# Reshaping a minibinder against a bacterial endonuclease domain

The binder covers a largely helical surface near the N-terminus of a bacterial PD(D/E)XK endonuclease domain-containing protein. Aromatic and aliphatic side chains run along its middle, with polar and charged groups around the edges. All structures and outcomes here are computational predictions, untested by experiment.

Target sequence: MHIKTKGYIAEMYVAARLIEDGWRVLNPIGENNRYDLVAEKDGKFVRIQVKYVTPKNGAMDVNCRSSNNWSVLSYSAKEIDVIAAFNPEDKLIYYIPVSEINKCTFKLRIKPTKNRQKLKVHLTDDFVKLKF

Starting minibinder, 85 residues: QSIKERYLLAVAKQAKRYSKNPKMSSAAHIFFFYFLKAMEHSDDPEEFESVFETAIEVLGRVAKRRRFDDEDEEEFKEELRKLLQ

The binder's second helix lies against target Tyr8, Glu11, Met12 and Asn27, while its third runs from target Met1 past Ile9, Tyr13 and Ala16 to Glu20. Each mutant is compared with the parent sequence, the best design up to that point. Substitutions always refer to the binder.

## Tyr34Asn/Thr54Tyr/Arg61Leu

Does this mutant confer improved recognition of the target?

Result: No, predicted recognition worsens sharply, and no reliable complex emerges. In the parent, Tyr34 hydrogen-bonds to target Glu11 and Asn27, Thr54 rests on target Met12 and Tyr13, and Arg61 forms a salt bridge with target Glu20. Lost polar contacts or crowding at 54 could each contribute.

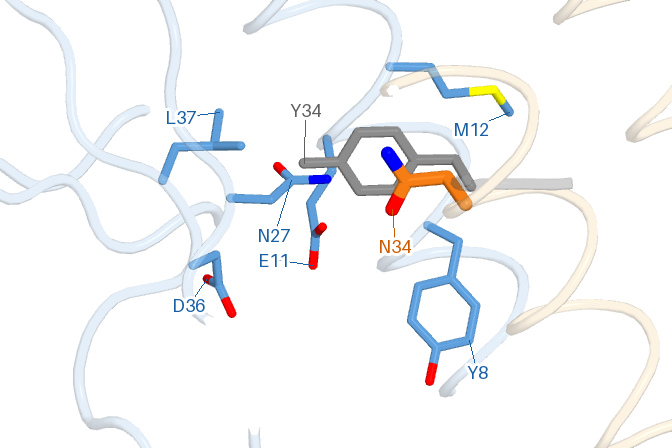
Tyr34Asn near target Glu11, Met12 and Asn27, with the old side chain gray, the new one orange and target residues blue. Each close-up shows one of several predicted models, with close polar atoms joined by dashes; the discussion ignores those that don't recur across predictions.

## Glu47Val/Thr54Val

Does this pair improve complementarity at the interface?

Result: No, predicted binding worsens, and the binder's placement becomes uncertain. Valine cannot reproduce the hydrogen bonds from Glu47 to target Thr5 and the His2 backbone. At 54 it keeps threonine's shape but lacks the hydroxyl. The two effects cannot be separated.

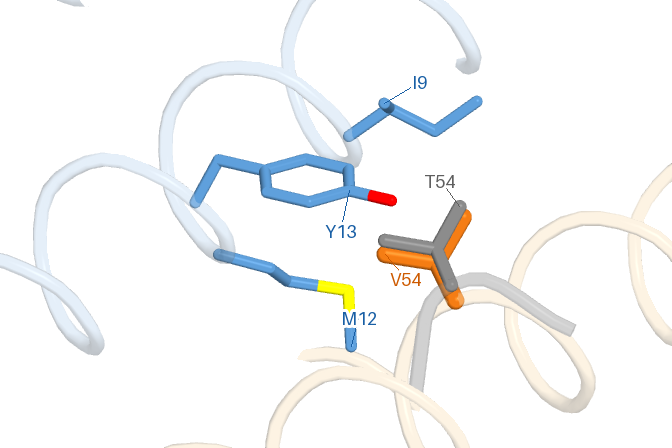
Thr54Val beside target Ile9, Met12 and Tyr13.

## Thr54Trp/Glu57Thr

Where does this mutant stand relative to the parent sequence?

Result: Far behind in predicted binding, with no dependable pose. Tryptophan adds a large ring where threonine meets target Met12 and Tyr13. Thr57 gives up the charge of Glu57, which pairs with target Lys91 and also hydrogen-bonds to Tyr13. Either could be costly.

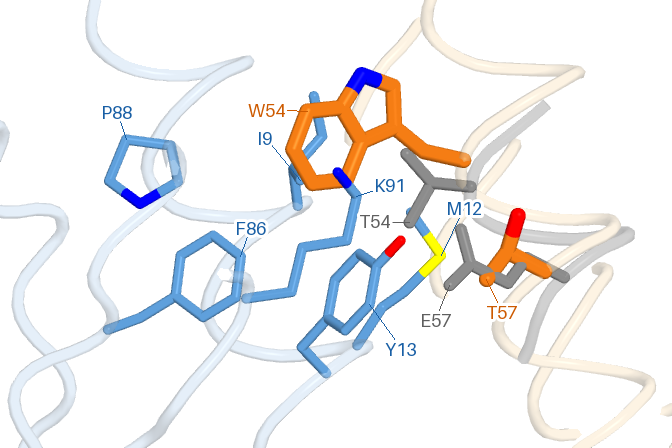
Thr54Trp/Glu57Thr with target Met12, Tyr13 and Lys91.

## Lys37Leu/Arg61Phe

Can you tell whether this pair improves or worsens binding?

Result: It worsens predicted binding. Leu37 lies against target Tyr8, as lysine does. Phe61, however, only grazes target Arg17 and Glu20. Removing arginine relieves a like-charge encounter with Arg17 but sacrifices the Glu20 salt bridge, plausibly a poor trade, though Leu37 may share responsibility.

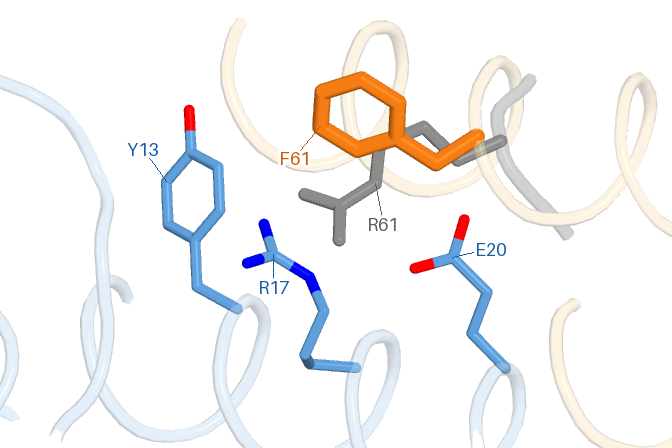
Arg61Phe near target Arg17 and Glu20.

## Phe33Tyr

For binding to the target, is this mutant an upgrade or a downgrade?

Result: A predicted upgrade, and it becomes the parent sequence. Tyr33 makes less contact with target Asn27 than phenylalanine does, so its own contacts do not explain the gain. Elsewhere, binder Phe31 picks up target Ala15 and Ile19, while Tyr34 loses its hydrogen bond to Glu11 and Glu47 loses some packing. A shift toward better hydrophobic contact may be responsible.

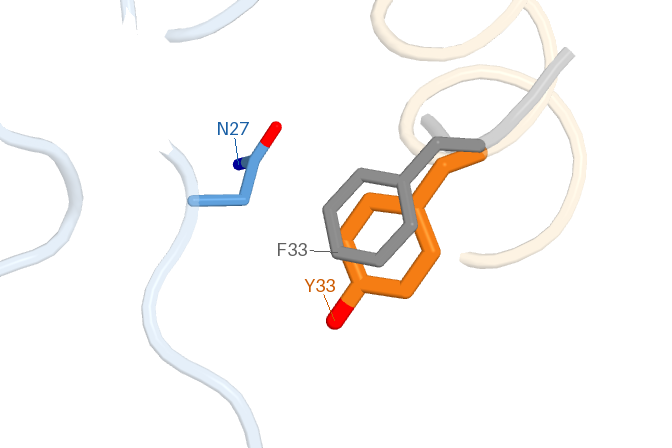
Phe33Tyr beside target Asn27.

## Tyr34Lys/Val51Ala/Val62Ala

Do these substitutions improve recognition of the target?

Result: No, predicted recognition falls steeply, leaving no trustworthy pose. Lysine replaces a ring that lies on target Glu11 and Met12. The alanines shorten Val51, which covers target Ile9, and Val62, which covers target Ala16 and Ile19. Trimming two hydrophobic contacts could loosen the third helix, but no substitution is isolated here.

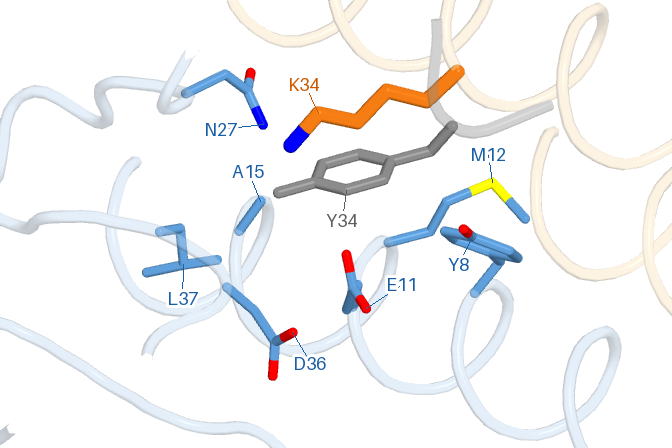
Tyr34Lys, laid onto the parent's pose, near target Glu11, Met12 and Asn27.

## Val58Glu

Does Val58Glu improve complementarity with the target?

Result: No, modelled binding is far worse, and the complex is no longer confidently placed. Val58 nestles among target Met12, Tyr13 and Ala16. A carboxylate in this largely nonpolar spot would probably have to shed water without gaining a compensating partner.

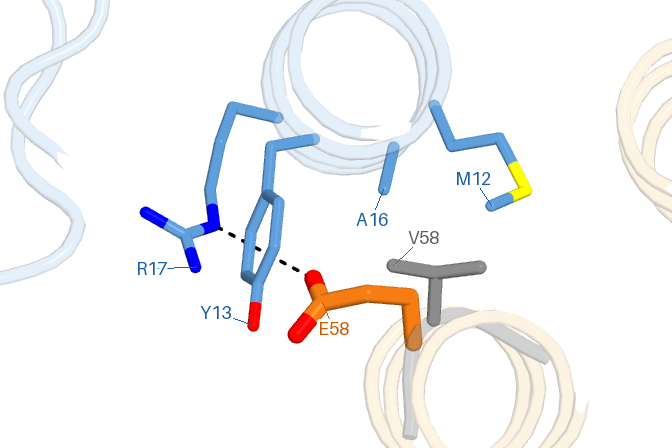
Val58Glu among target Met12, Tyr13 and Ala16.

## Glu57Met

Where does Glu57Met stand against the parent sequence?

Result: Behind it in predicted binding. Methionine still leans on target Tyr13, but the hydrogen bond to that residue and the salt bridge to target Lys91 both disappear. Packing alone seems unable to replace these polar interactions.

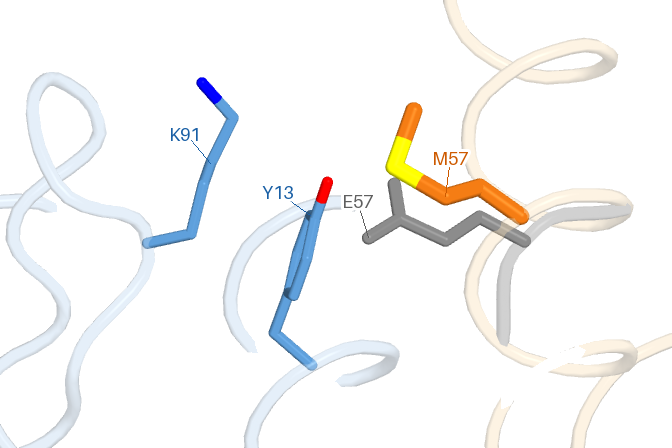
Glu57Met with target Tyr13 and Lys91.

## His41Asn/Glu47Arg

Does this pair strengthen or weaken binding?

Result: It greatly weakens predicted binding, and no credible pose remains. In the parent, His41 touches target His2, Lys4 and Tyr8, and Glu47 hydrogen-bonds to the His2 backbone. Asparagine offers less surface, while arginine reverses a charge beside the target's N-terminus. Both may disturb this end of the interface.

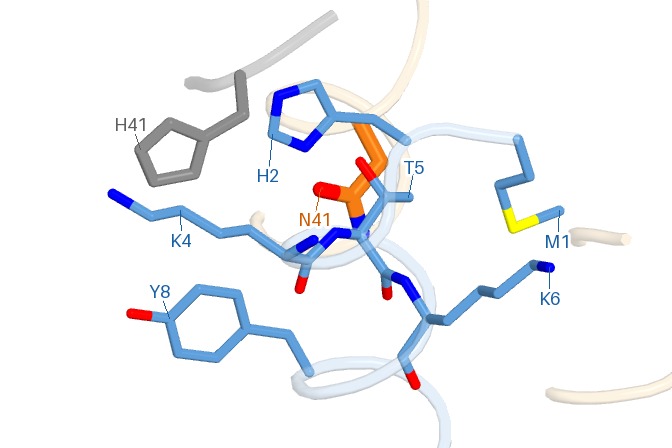
His41Asn, laid onto the parent's pose, near target His2, Lys4 and Tyr8.

## Phe31Val/Lys37Arg/Glu47Met

Is this triple mutant an upgrade or a downgrade?

Result: A large predicted downgrade, without a reliable pose. Phe31 spans target Met12, Ala15, Ala16 and Ile19, a patch valine is probably too short to cover. Arg37 keeps the charge of the lysine beside target Tyr8, whereas Met47 removes the carboxylate near target His2. Their individual costs are unknown.

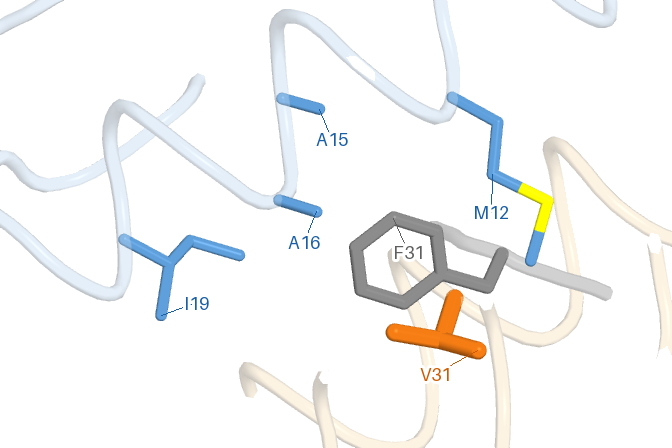
Phe31Val facing target Met12, Ala15, Ala16 and Ile19.

## Thr54Trp

Does Thr54Trp on its own confer improved recognition?

Result: No, predicted recognition is much poorer, with the binder's position unresolved. Tryptophan therefore does harm even with Glu57 intact. The space threonine occupies against target Met12 and Tyr13 is probably too tight for an indole ring.

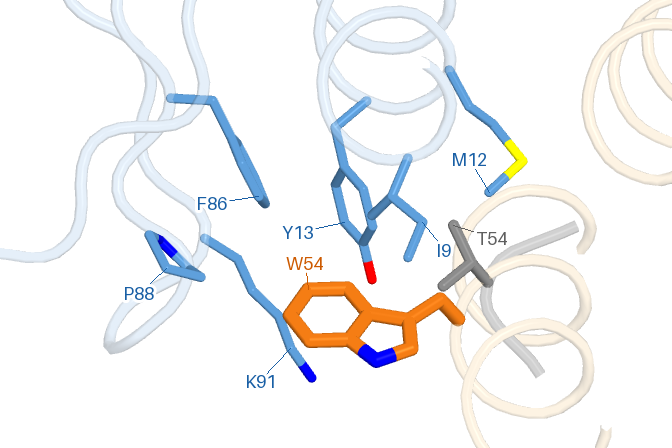
Thr54Trp beside target Ile9, Met12 and Tyr13.

## Lys37Asn/Val51Leu/Val62Leu

Does this combination improve the fit to the target?

Result: No, computed binding drops heavily, and no convincing complex forms. Asparagine shortens the side chain lying on target Tyr8. The leucines stay hydrophobic but reach farther than the valines on target Ile9, Ala16 and Ile19. Crowding is possible, though the loss of Lys37 could matter too.

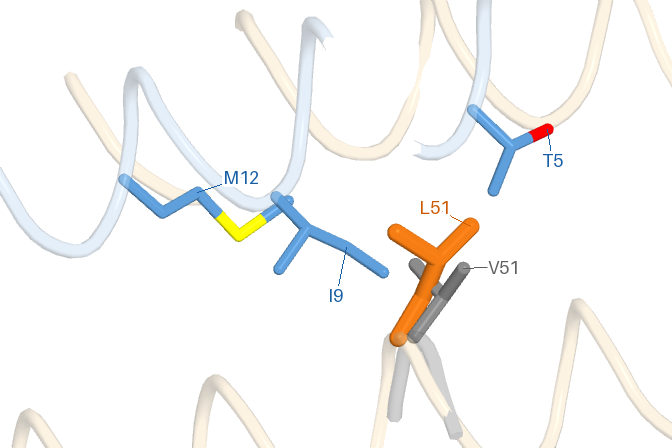
Val51Leu near target Thr5, Ile9 and Met12.

## Ile30Leu/Ser50Ala/Ala63Ser

How does this mutant compare with the parent sequence?

Result: It is ahead in predicted binding, and all three substitutions carry forward. The contacts offer little explanation. Position 30 still meets target Val25, position 50 still only brushes target Met1 and Ile9, and position 63 stays clear of the target. Leucine and alanine generally favor helices, which might help, but no single substitution can take credit.

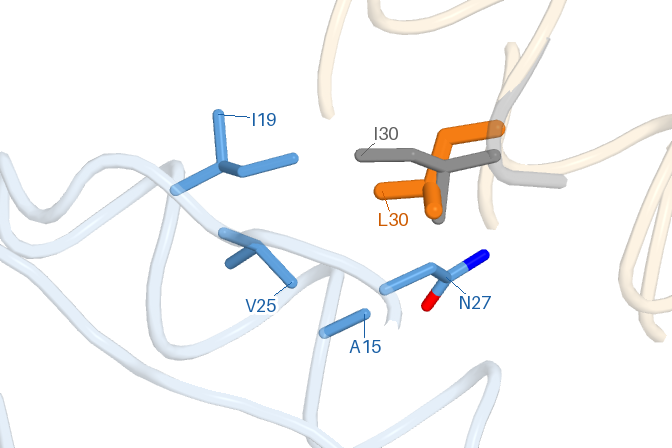
Ile30Leu near target Ile19, Val25 and Asn27.

## Ala50Met

Can you tell whether Ala50Met helps or hurts binding?

Result: It hurts predicted binding. Methionine reaches target Met1, which alanine scarcely touches, so added contact is no guarantee of improvement. The cause is unclear, though confining a flexible side chain against a chain terminus may bring little return.

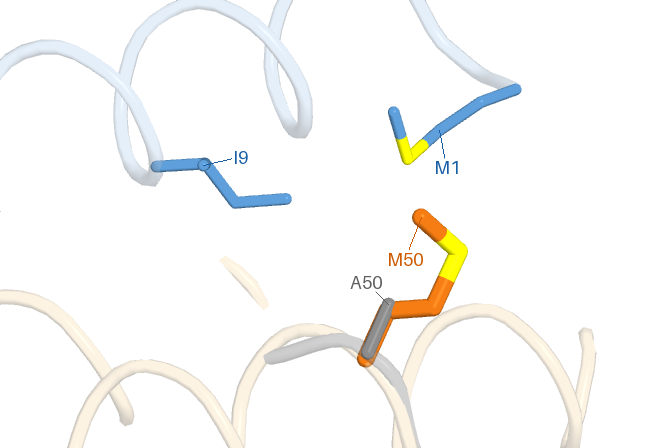
Ala50Met with target Met1 and Ile9.

## Tyr34Lys

Is Tyr34Lys by itself an upgrade or a downgrade?

Result: A predicted upgrade, giving a new parent sequence. Lysine preserves tyrosine's packing on target Glu11 and Met12 and its hydrogen bond to Asn27. It adds a salt bridge to Glu11 and a hydrogen bond to the target Asp36 backbone, and binder Leu30 now reaches Asn27. A positive charge appears well matched to these oxygen-rich surroundings. This casts suspicion on the two alanines in Tyr34Lys/Val51Ala/Val62Ala, although that mutant had a different parent.

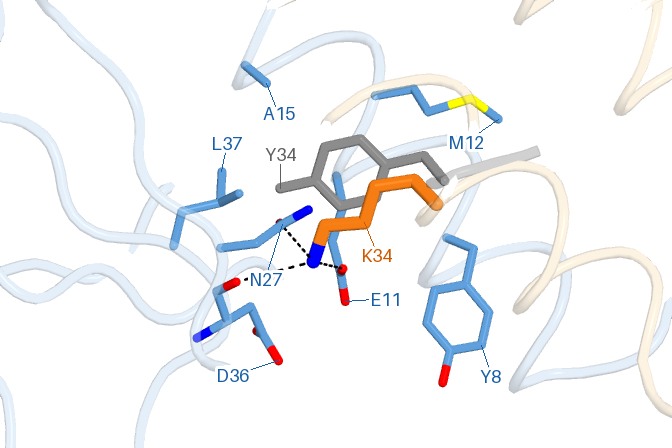
Tyr34Lys among target Glu11, Met12, Asn27 and Asp36.

## Thr54Ala

Does Thr54Ala confer improved recognition of the target?

Result: No, predicted recognition is about the same, and the parent keeps Thr54. Alanine retains target Ile9 and Tyr13 but loses Met12, while binder Glu47 lets go of target Thr5. The threonine hydroxyl thus seems dispensable. Taken with Thr54Trp, this suggests that staying small is what matters here.

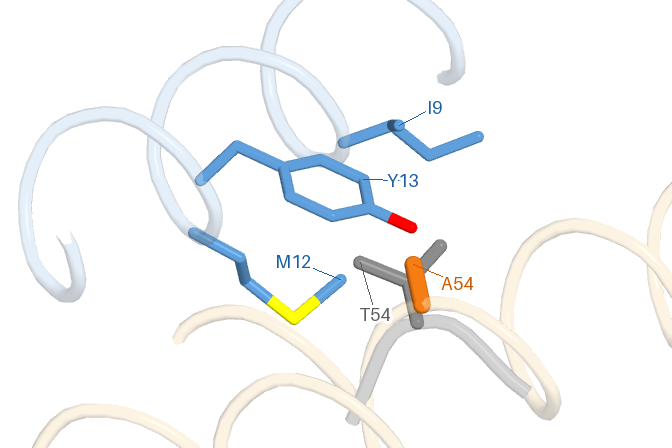
Thr54Ala beside target Ile9, Met12 and Tyr13.

## Phe31Met

Does Phe31Met improve complementarity at the interface?

Result: No, predicted binding worsens. Methionine keeps target Met12, Ala15 and Ala16 but misses Ile19. The broad, rigid phenyl ring probably covers this hydrophobic patch better than a flexible chain can.

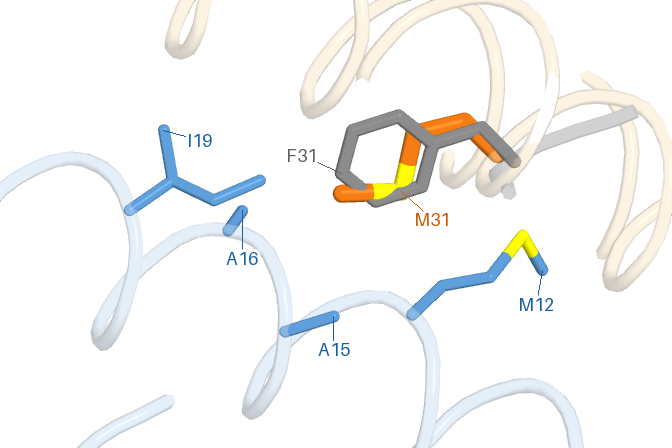
Phe31Met facing target Met12, Ala15, Ala16 and Ile19.

## Ala27Tyr/Phe31Tyr/Arg61Ile

Where does this mutant stand relative to the parent sequence?

Result: Behind it in modelled binding. Ala27 hardly reaches target Ile19, whereas Tyr27 covers Ala15, Ala16 and Ile19 and hydrogen-bonds to the Met12 backbone. Tyr31 keeps only Met12, suggesting that the two rings compete for one patch. Ile61 touches target Ala16, Arg17 and Glu20 but forfeits the salt bridge. Binder Leu30, Tyr33 and Lys34 also lose contacts, so the cost has several possible sources.

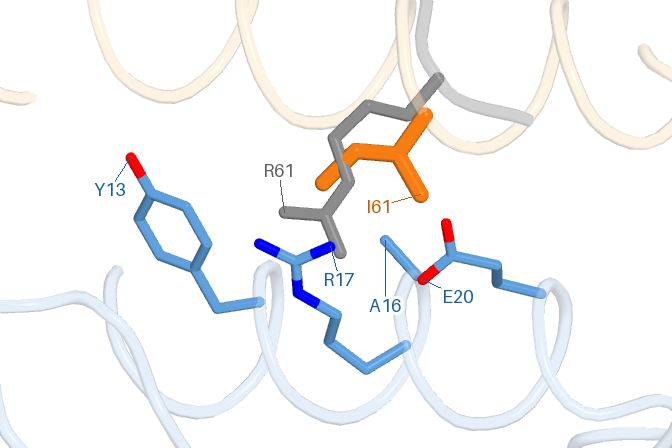
Arg61Ile near target Ala16, Arg17 and Glu20.

## His41Tyr/Asp43Glu

Does this pair improve or worsen binding?

Result: It improves predicted binding, and both substitutions are kept. In this parent His41 touches only target Lys4, while Tyr41 also reaches His2 and Tyr8. Target Thr5 trades its contacts with binder Glu47 for hydrogen bonds to Ser42 and the Ala38 backbone, and Ala38 leaves Tyr8. Loop position 43 makes no lasting target contact before or after. The larger ring is the likelier contributor, but it is not tested alone.

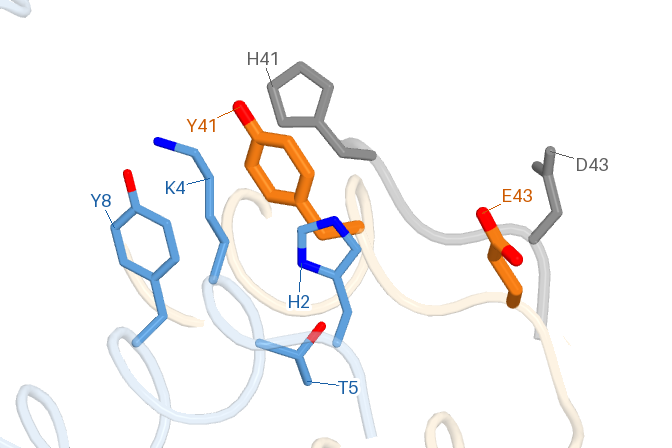
His41Tyr/Asp43Glu with target His2, Lys4, Thr5 and Tyr8.

## What this target wants from a binder

The best design carries Ile30Leu/Phe33Tyr/Tyr34Lys/His41Tyr/Asp43Glu/Ser50Ala/Ala63Ser. It is predicted to bind far better than the starting design, with a confidently modelled interface.

Final sequence: QSIKERYLLAVAKQAKRYSKNPKMSSAAHLFFYKFLKAMEYSEDPEEFEAVFETAIEVLGRVSKRRRFDDEDEEEFKEELRKLLQ

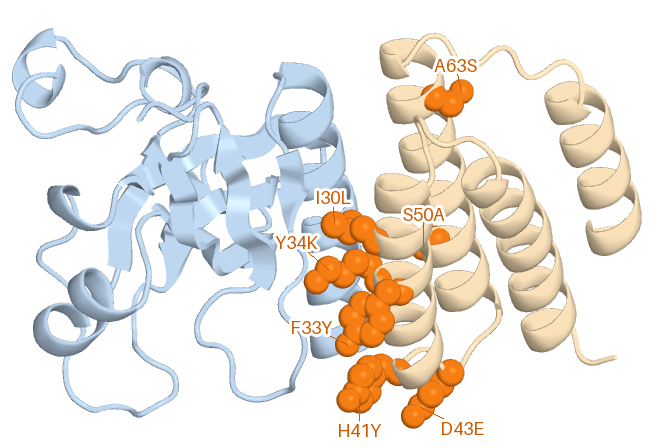
The final complex, with the target pale blue, the binder pale orange and side chains that differ from the start as orange spheres.

The predictions favor a closely fitted hydrophobic center. Binder Phe31 spans target Met12, Ala15, Ala16 and Ile19, Val58 sits among Met12, Tyr13 and Ala16, and position 54 suits a small residue, threonine or alanine. Val51 and Val62 extend this surface and seem worth keeping, although they are only ever changed alongside other residues.

Around that center, the predictions favor matched charges: binder Lys34 with target Glu11, Glu57 with Lys91 and, on less direct evidence, Arg61 with Glu20. Near the target's N-terminus, they lean toward an aromatic ring at 41 and a glutamate at 47 that bonds to the His2 backbone. Tyrosine is also preferred over phenylalanine at 33, perhaps indirectly.

The predictions argue against a negative charge at 58, a bulky ring at 54, methionine at 31 or 50, and exchanging the salt bridge at 57 for nonpolar contact alone.